Designing a minibinder against a PemK/MazF family toxin

The starting design is a 64-residue minibinder with three helices and a short tail. Its target is a PemK/MazF family toxin, or possibly one domain of it, from a type II toxin-antitoxin system in Rhodobacterales. All structures and binding effects described here are computed, not measured in a laboratory.

Target sequence: MALKYHPKQGTLVLVHFDRAFKQPEMVKSRPCIVISKRIKQRPNLVTVVPLSTTPPDPVMPYHCEIEIDLDLPPRWRAKTCWVKGDMIYSLSFERVNLFNLGRGEDGRRRYQTSTISQDSFDKVQNCVRAALDL

Starting binder sequence: GPFRPLGLTPRDRREIERLVNNGALLSEIRRVARRALPPNAGVTEDDVDDAVDDAVEASADDWQ

Predicted starting complex, target first:
Amino acid sequence: MALKYHPKQGTLVLVHFDRAFKQPEMVKSRPCIVISKRIKQRPNLVTVVPLSTTPPDPVMPYHCEIEIDLDLPPRWRAKTCWVKGDMIYSLSFERVNLFNLGRGEDGRRRYQTSTISQDSFDKVQNCVRAALDL
Amino acid sequence: GPFRPLGLTPRDRREIERLVNNGALLSEIRRVARRALPPNAGVTEDDVDDAVDDAVEASADDWQ
């Protein structure tokens, strides 16, 4: 349910931000993209950037629009979304879910573990680089 | 469909939804869900996960 293992880079996850966060920080539950790799010495930690269906105003170099071509629950389904590469969060696994795809015909729960396309992930990384002047 | 997960009562579901909306840790939400499910034999960790997943999906605002 909560993450048990560090997902692959480019995995879509659902993050539950603590109510202590206040705008302009991220609040409530929001789809995010995993940008970190596993670090053995830092267990149970993942770094993400959030997604939004609302275009930023103004559009900045750390924003990009990507296509989502992954099976997601109807509530979270969007053809395209905006990456906010400036909003970088290192979070406990205890705040992060994989997307639940319901039960298959065998009665087992399925979760979305596929990654966004390499082209989309390259855009995400470029947005983060732009935000951090790297 | 043909599968019927163990369900929370509507009252207990609303409490779990509040915890999700407040960003409570998933381990805390699981503990609350485990206590709210009927204590009969056969409640599994998958049943707890089903109840939590259902509440998480129900509590989410449309994303923007």

The turn between the binder's first two helices sits against target Arg19, Glu94 and Arg95, with binder Leu26 close by on target His16. The acidic third helix faces target Asn100, Arg103 and Arg109. In the tail, binder Trp63 lies among target Pro31, Leu51, Thr53, Trp76 and Cys81. Each mutant is built on the best design so far and compared with it.

D53T+W63Y+Q64S is predicted to impair binding and is set aside. Binder Asp53 had formed a salt bridge with target Arg109, while Trp63 and the Gln64 backbone held the tail in place. The mutant has no reliable pose, so its new contacts are unknown.

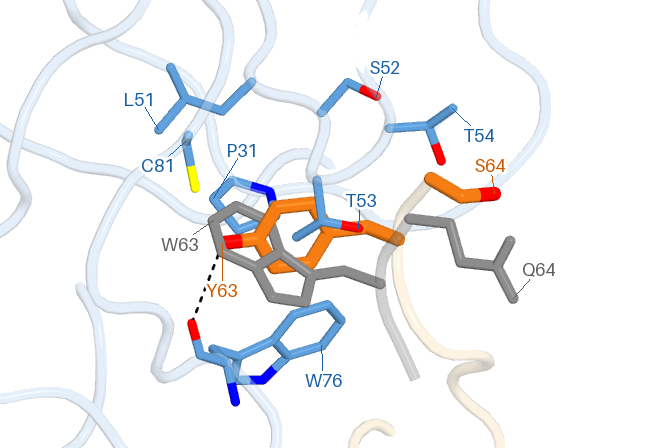
W63Y and Q64S near target Pro31, Leu51, Thr53 and Trp76, with old side chains gray, new ones orange and target residues blue. In every panel, a dashed line is a polar contact in that particular model; the description keeps to bonds found in a majority of the models.

L25Y+L26T is expected to reduce affinity. Both binder leucines had rested on target Glu94, and Leu26 also reached Ala2, His16 and Val96. Shorter, polar threonine may cover that surface poorly, but no dependable pose emerges to test the idea, and the starting design stands.

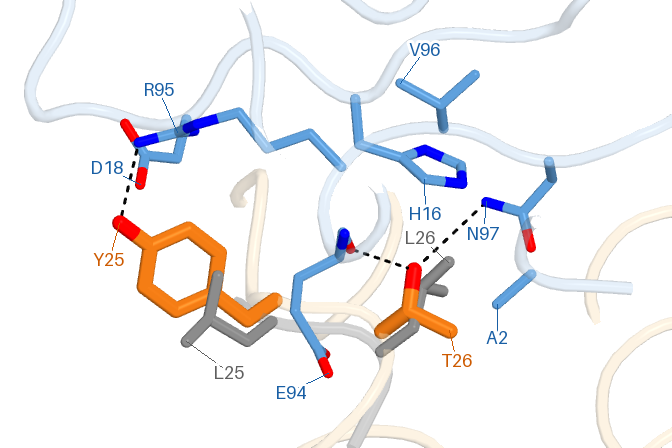
L26T and L25Y beside target His16, Glu94, Arg95 and Val96.

With D53F, predicted binding is improved. The binder gives up the aspartate's salt bridge to target Arg109 and hydrogen bonds to Asn100 and Tyr111, and the ring settles against target Leu14, Asn97, Phe99 and Asn100. Covering this partly hydrophobic patch seems worth more than the exposed polar bonds it replaces. This becomes the best design so far.

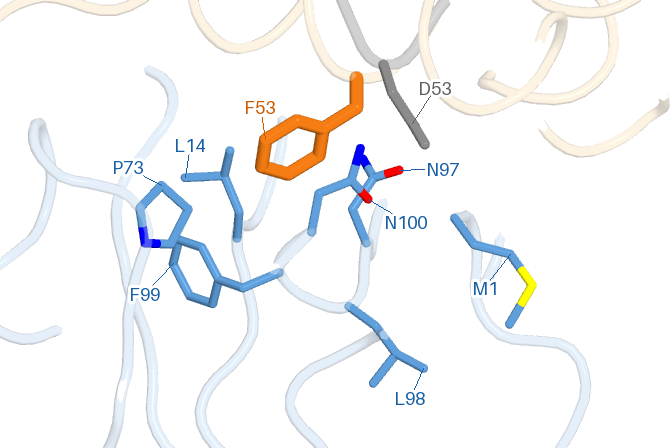
D53F beside target Leu14, Asn97, Phe99 and Asn100.

V20L+L26N+Q64R is predicted to bind more weakly. Binder Asn26 makes a hydrogen bond to target Asn97 but loses the leucine's broad contact with Ala2 and Glu94 through Asn97, a plausible cost. Binder Leu20 still touches target His16, and Arg64 bonds only through its backbone. None of these is kept.

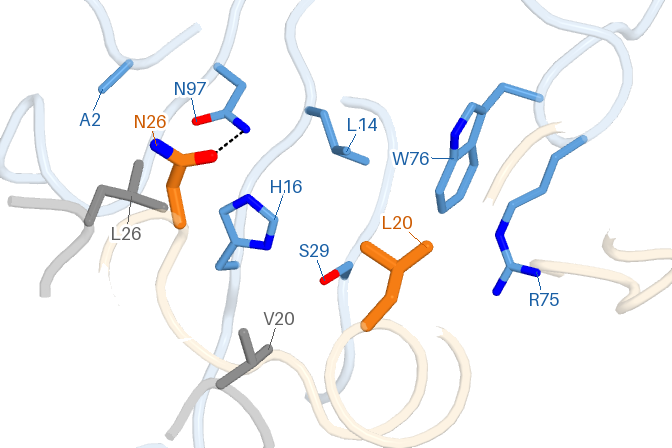
L26N and V20L near target Ala2, His16 and Asn97.

L25S+D46G+E57S is predicted to be beneficial, and all three changes are carried forward. Binder Ser57 keeps the glutamate's contacts with target Arg75 and Trp76, Gly46 bonds to target Arg109 through its backbone, and Ser25 loses the leucine's contact with target Glu94. The binder backbone at positions 22 and 23 also gains hydrogen bonds to target Arg19. Smaller side chains may let the binder seat better, though no single change can be credited.

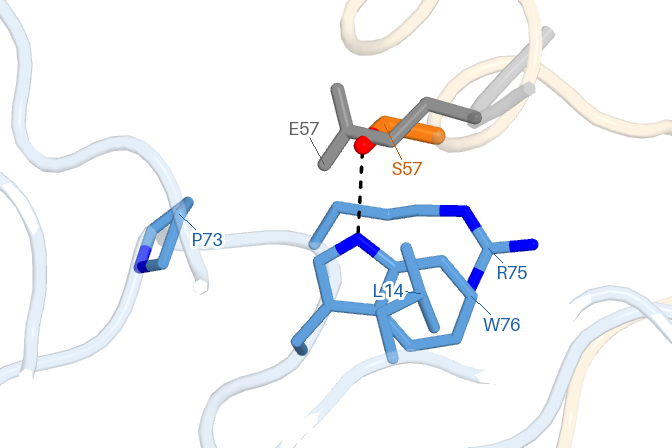
E57S beside target Arg75 and Trp76.

D50Q+D61E+D62V is expected to reduce affinity sharply and is dropped. Binder Gln50 keeps the hydrogen bond to target Asn100 but, being neutral, loses the salt bridge to Arg109. Binder Glu61 still pairs with target Lys28, and position 62 hardly meets the target either way, so the missing charge at 50 is the leading suspect.

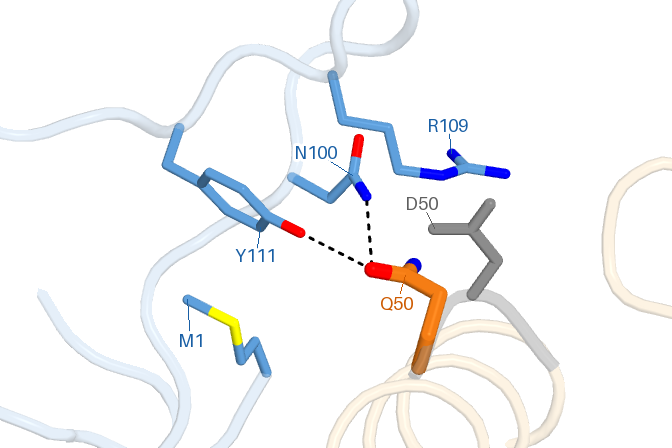
D50Q beside target Asn100, Arg109 and Tyr111.

A24L+D50E+Q64L is predicted to be deleterious. Binder Glu50 preserves the salt bridge to target Arg109 but loses the hydrogen bond to Asn100, suggesting that length matters as well as charge. Binder Leu24 adds contact with target Arg19, and the backbone bond at 64 moves from target Thr53 to Ser52. The best design so far is unchanged.

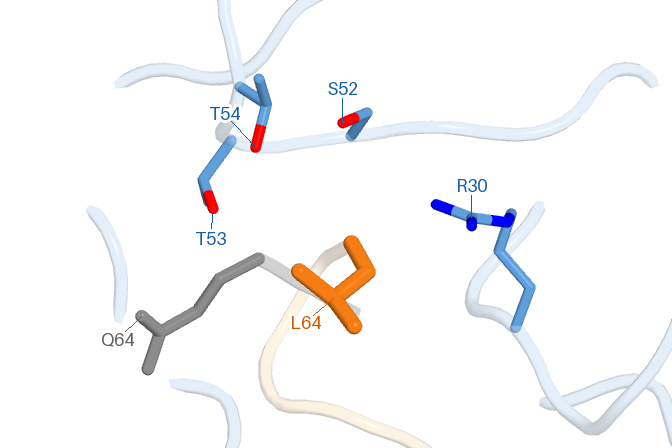
Q64L near target Arg30, Ser52 and Thr53.

N22E+P39R+A41P is expected to enhance affinity and becomes the best design so far. Binder Glu22 makes the same backbone bond to target Arg19 as the asparagine did, and positions 39 and 41 have no steady target contact. Elsewhere, binder Leu26 and Ser27 pick up target Glu94. An acid near an arginine could help, as could a stiffening proline in the loop, but the contacts do not settle the cause.

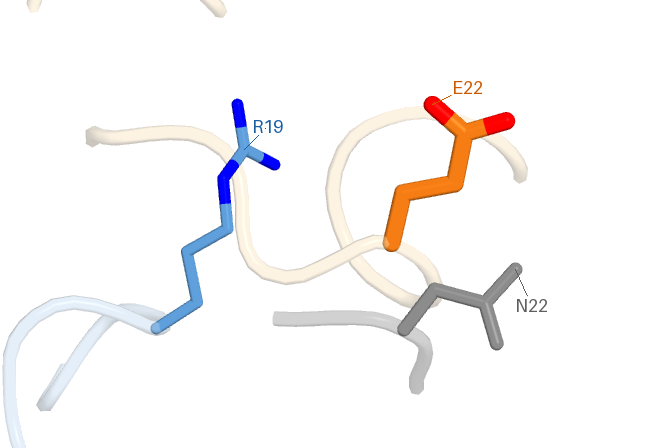
N22E beside target Arg19.

For E22S+L26I+D50N, predicted binding is greatly reduced, and the mutant is discarded. Binder Asn50 keeps its bond to target Asn100 but loses the Arg109 salt bridge, just as glutamine did. Binder Ile26 no longer reaches target Arg95, and Ser22 keeps the backbone bond to target Arg19 while removing another negative charge. Any of these could contribute.

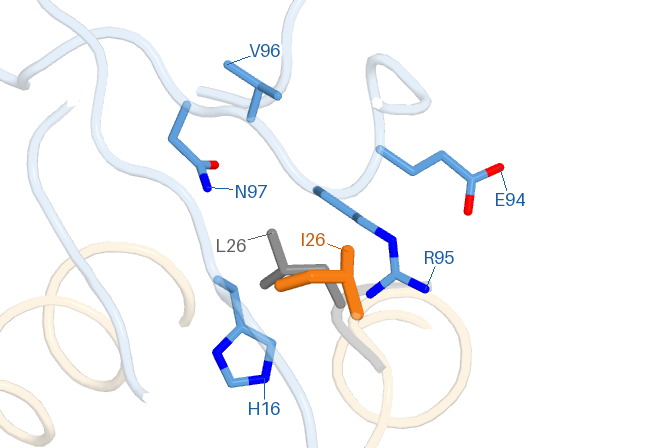
L26I beside target His16, Glu94 and Arg95.

L26E+S27L+A58G is predicted to impair binding severely and goes no further. No trustworthy pose is found. Binder Glu26 would put an acid where leucine lay against target Glu94, Leu27 cannot make the serine's side-chain hydrogen bond to that residue, and glycine may loosen the third helix.

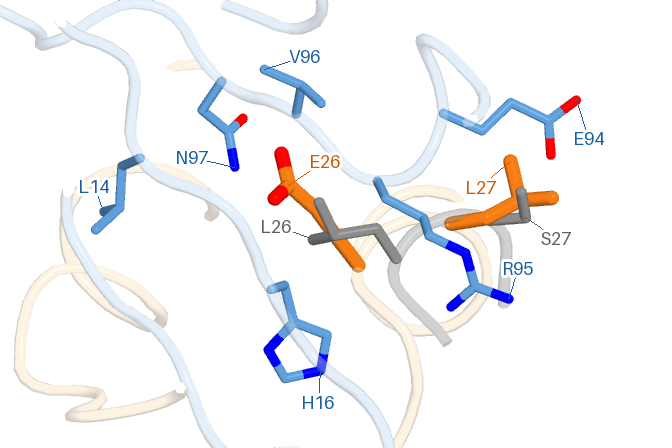
L26E and S27L, laid onto the earlier design's pose, near target His16, Glu94 and Arg95.

S57V+A60F is predicted to bind much more weakly. Binder Val57 loses the serine's hydrogen bond to target Trp76. Binder Phe60 leaves Trp76, where the alanine sat, and touches target His16, Lys28 and Ser29 instead, perhaps because the ring is too large for the original spot. Neither change is retained.

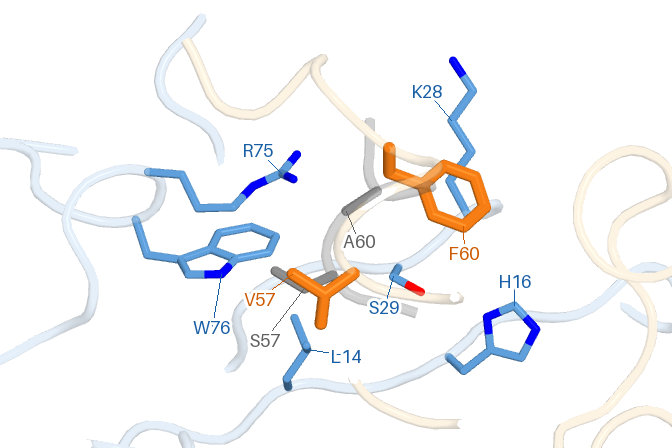
A60F and S57V near target His16, Lys28, Ser29 and Trp76.

A24N+A58E+A60L is expected to reduce affinity and is also left behind. Binder Asn24 adds a hydrogen bond to target Arg19, Leu60 adds contact with target Lys28, and Glu58 only grazes target Arg75. Binder Trp63, however, loses its bond to the backbone of target Trp76, so extra bulk at 60 may disturb the tail.

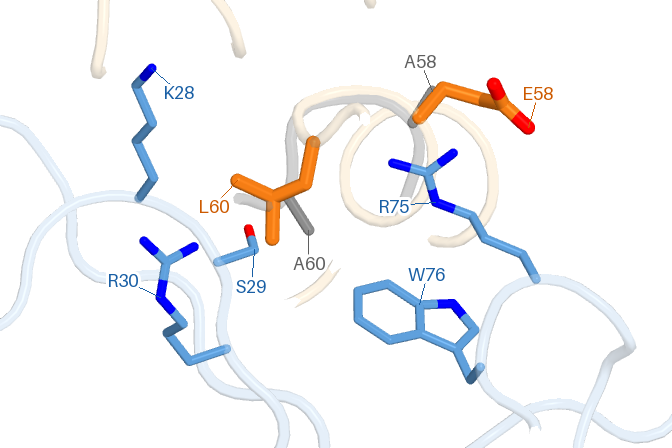
A60L and A58E near target Lys28, Ser29, Arg75 and Trp76.

With A58W+W63Y, predicted binding is reduced. Binder Trp58 now leans on target Arg75, and Tyr63 keeps most of the tryptophan's contacts, losing Ala78 and gaining Ser52. The smaller ring may fill the pocket less well, but the contacts give no clear explanation. Both changes are dropped.

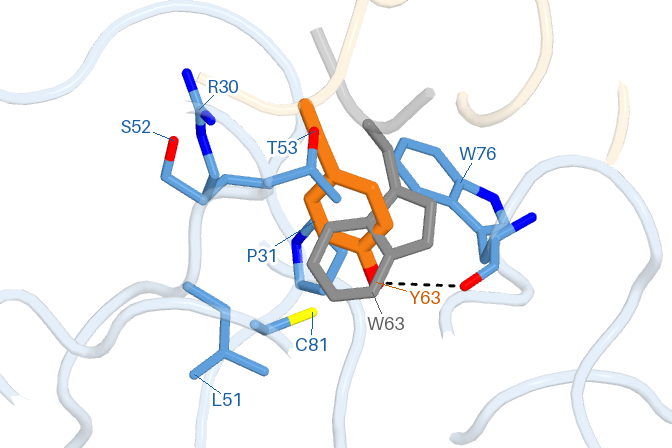
W63Y among target Pro31, Leu51, Thr53, Trp76 and Cys81.

F53H is predicted to be deleterious. Binder His53 gains a hydrogen bond to the backbone of target Asn100 but loses the phenylalanine's contacts with target Leu14 and Phe99. As this change comes alone, it is good evidence that the site prefers a nonpolar ring to a polar one. The phenylalanine stays.

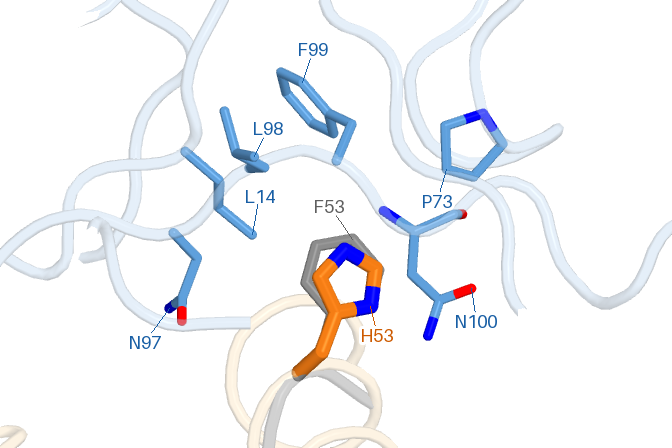
F53H beside target Leu14, Phe99 and Asn100.

E22D+F53I+A60V is expected to reduce affinity substantially and is not kept. Binder Asp22 and Val60 reproduce their predecessors' contacts, whereas Ile53 touches only target Asn97 and leaves Leu14, Phe99 and Asn100. Hydrophobicity alone may not be enough here without the reach and flat face of phenylalanine.

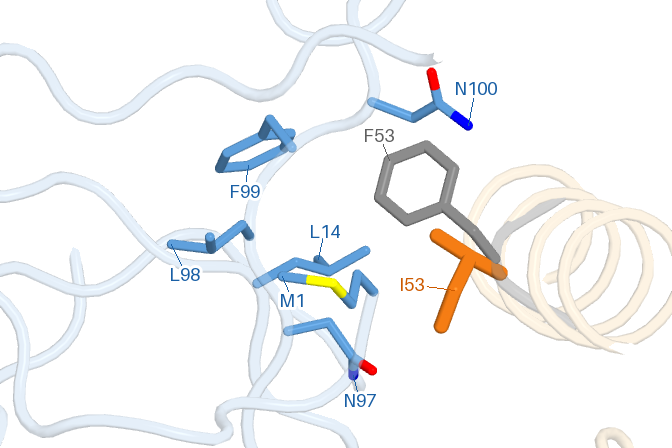
F53I near target Leu14, Asn97, Phe99 and Asn100.

V20S+L26F+F53A is predicted to bind far more weakly. Binder Ala53 scarcely reaches target Leu14 and Asn97, leaving the patch largely bare, which probably accounts for part of the loss. Binder Phe26 trades target Glu94 for Asn97, and position 20 remains at the fringe of target His16. The best design so far stands.

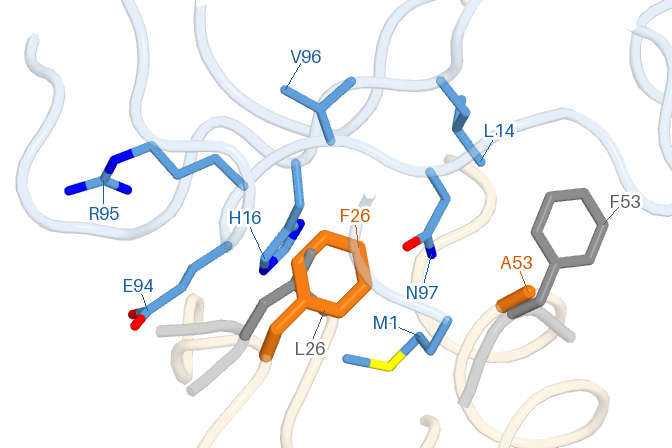
L26F and F53A near target Leu14, His16, Glu94 and Asn97.

S27R+R30K is predicted to improve binding, and both changes are adopted. Binder Arg27 turns the serine's hydrogen bond with target Glu94 into a salt bridge, while Lys30 gives up the arginine's bonds to target Glu94 and Asn97. Binder Glu22 and Glu28 also form salt bridges with target Arg19. Better charge pairing is a reasonable reading, although those Arg19 bridges also appeared with S57V+A60F and do not guarantee a gain.

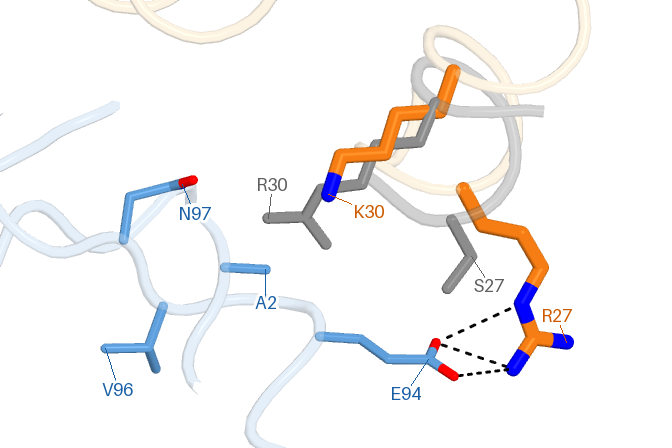
R30K and S27R near target Ala2, Glu94 and Asn97.

A24Q+L26Y is predicted to be strongly deleterious and is dropped. Binder Tyr26 adds contact with target Asp18, but Gln24 loses the alanine's backbone bond to target His16. The salt bridges from binder Glu22, Arg27 and Glu28 all disappear, suggesting that the larger side chains push this region out of register.

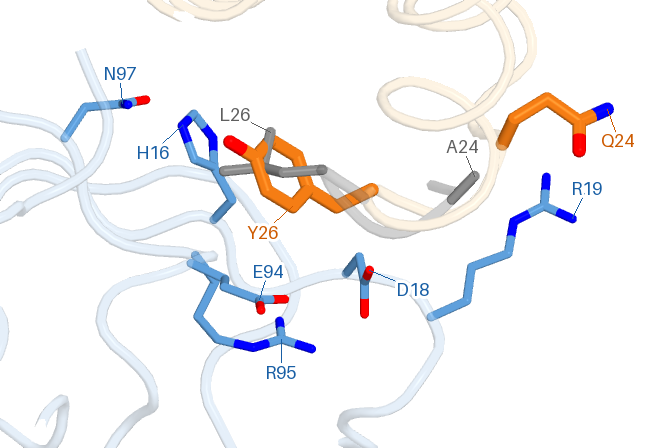
L26Y and A24Q near target His16, Asp18, Arg19 and Glu94.

The best design overall therefore carries N22E+L25S+S27R+R30K+P39R+A41P+D46G+D53F+E57S. It is predicted to bind much more tightly than the starting design, and its interface is modelled with confidence.

Final binder sequence: GPFRPLGLTPRDRREIERLVNEGASLREIKRVARRALPRNPGVTEGDVDDAVFDAVSASADDWQ

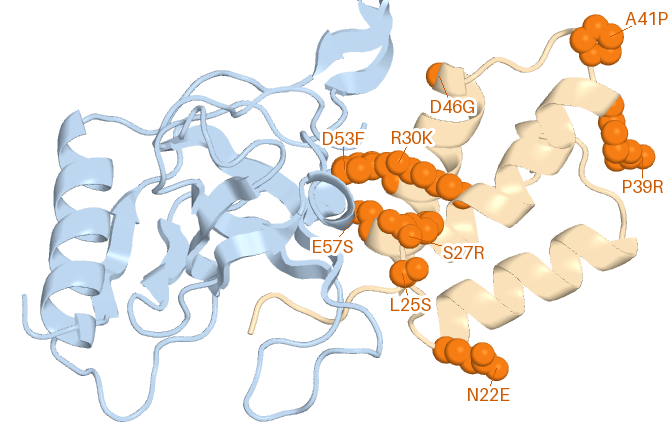
The whole final complex, with the target pale blue, the binder pale orange and side chains that differ from the start as orange spheres.

The predictions most clearly favor phenylalanine at binder position 53, covering target Leu14 and Phe99. It beats aspartate and histidine in single changes, and mutants with isoleucine or alanine there fare badly. The remaining preferences are less certain because they come from combined changes. Binder position 50 appears to want aspartate, which reaches both target Asn100 and Arg109; neutral amides lose the salt bridge, and glutamate loses the hydrogen bond. Around the first turn, the predictions favor binder Leu26 against target His16 and Arg95, a positive side chain at 27 for target Glu94, and acids at 22 and 28 for target Arg19.

Toward the tail, they favor binder Ser57 bonding to target Trp76, Asp61 pairing with target Lys28, and Trp63 in the pocket lined by target Pro31, Leu51, Trp76 and Cys81. The things to avoid, by these predictions, are replacing binder Leu26, removing the charge at 50, and enlarging the alanines at 24 and 60, whose backbones bond to the target and whose larger replacements appear only in mutants expected to bind more weakly.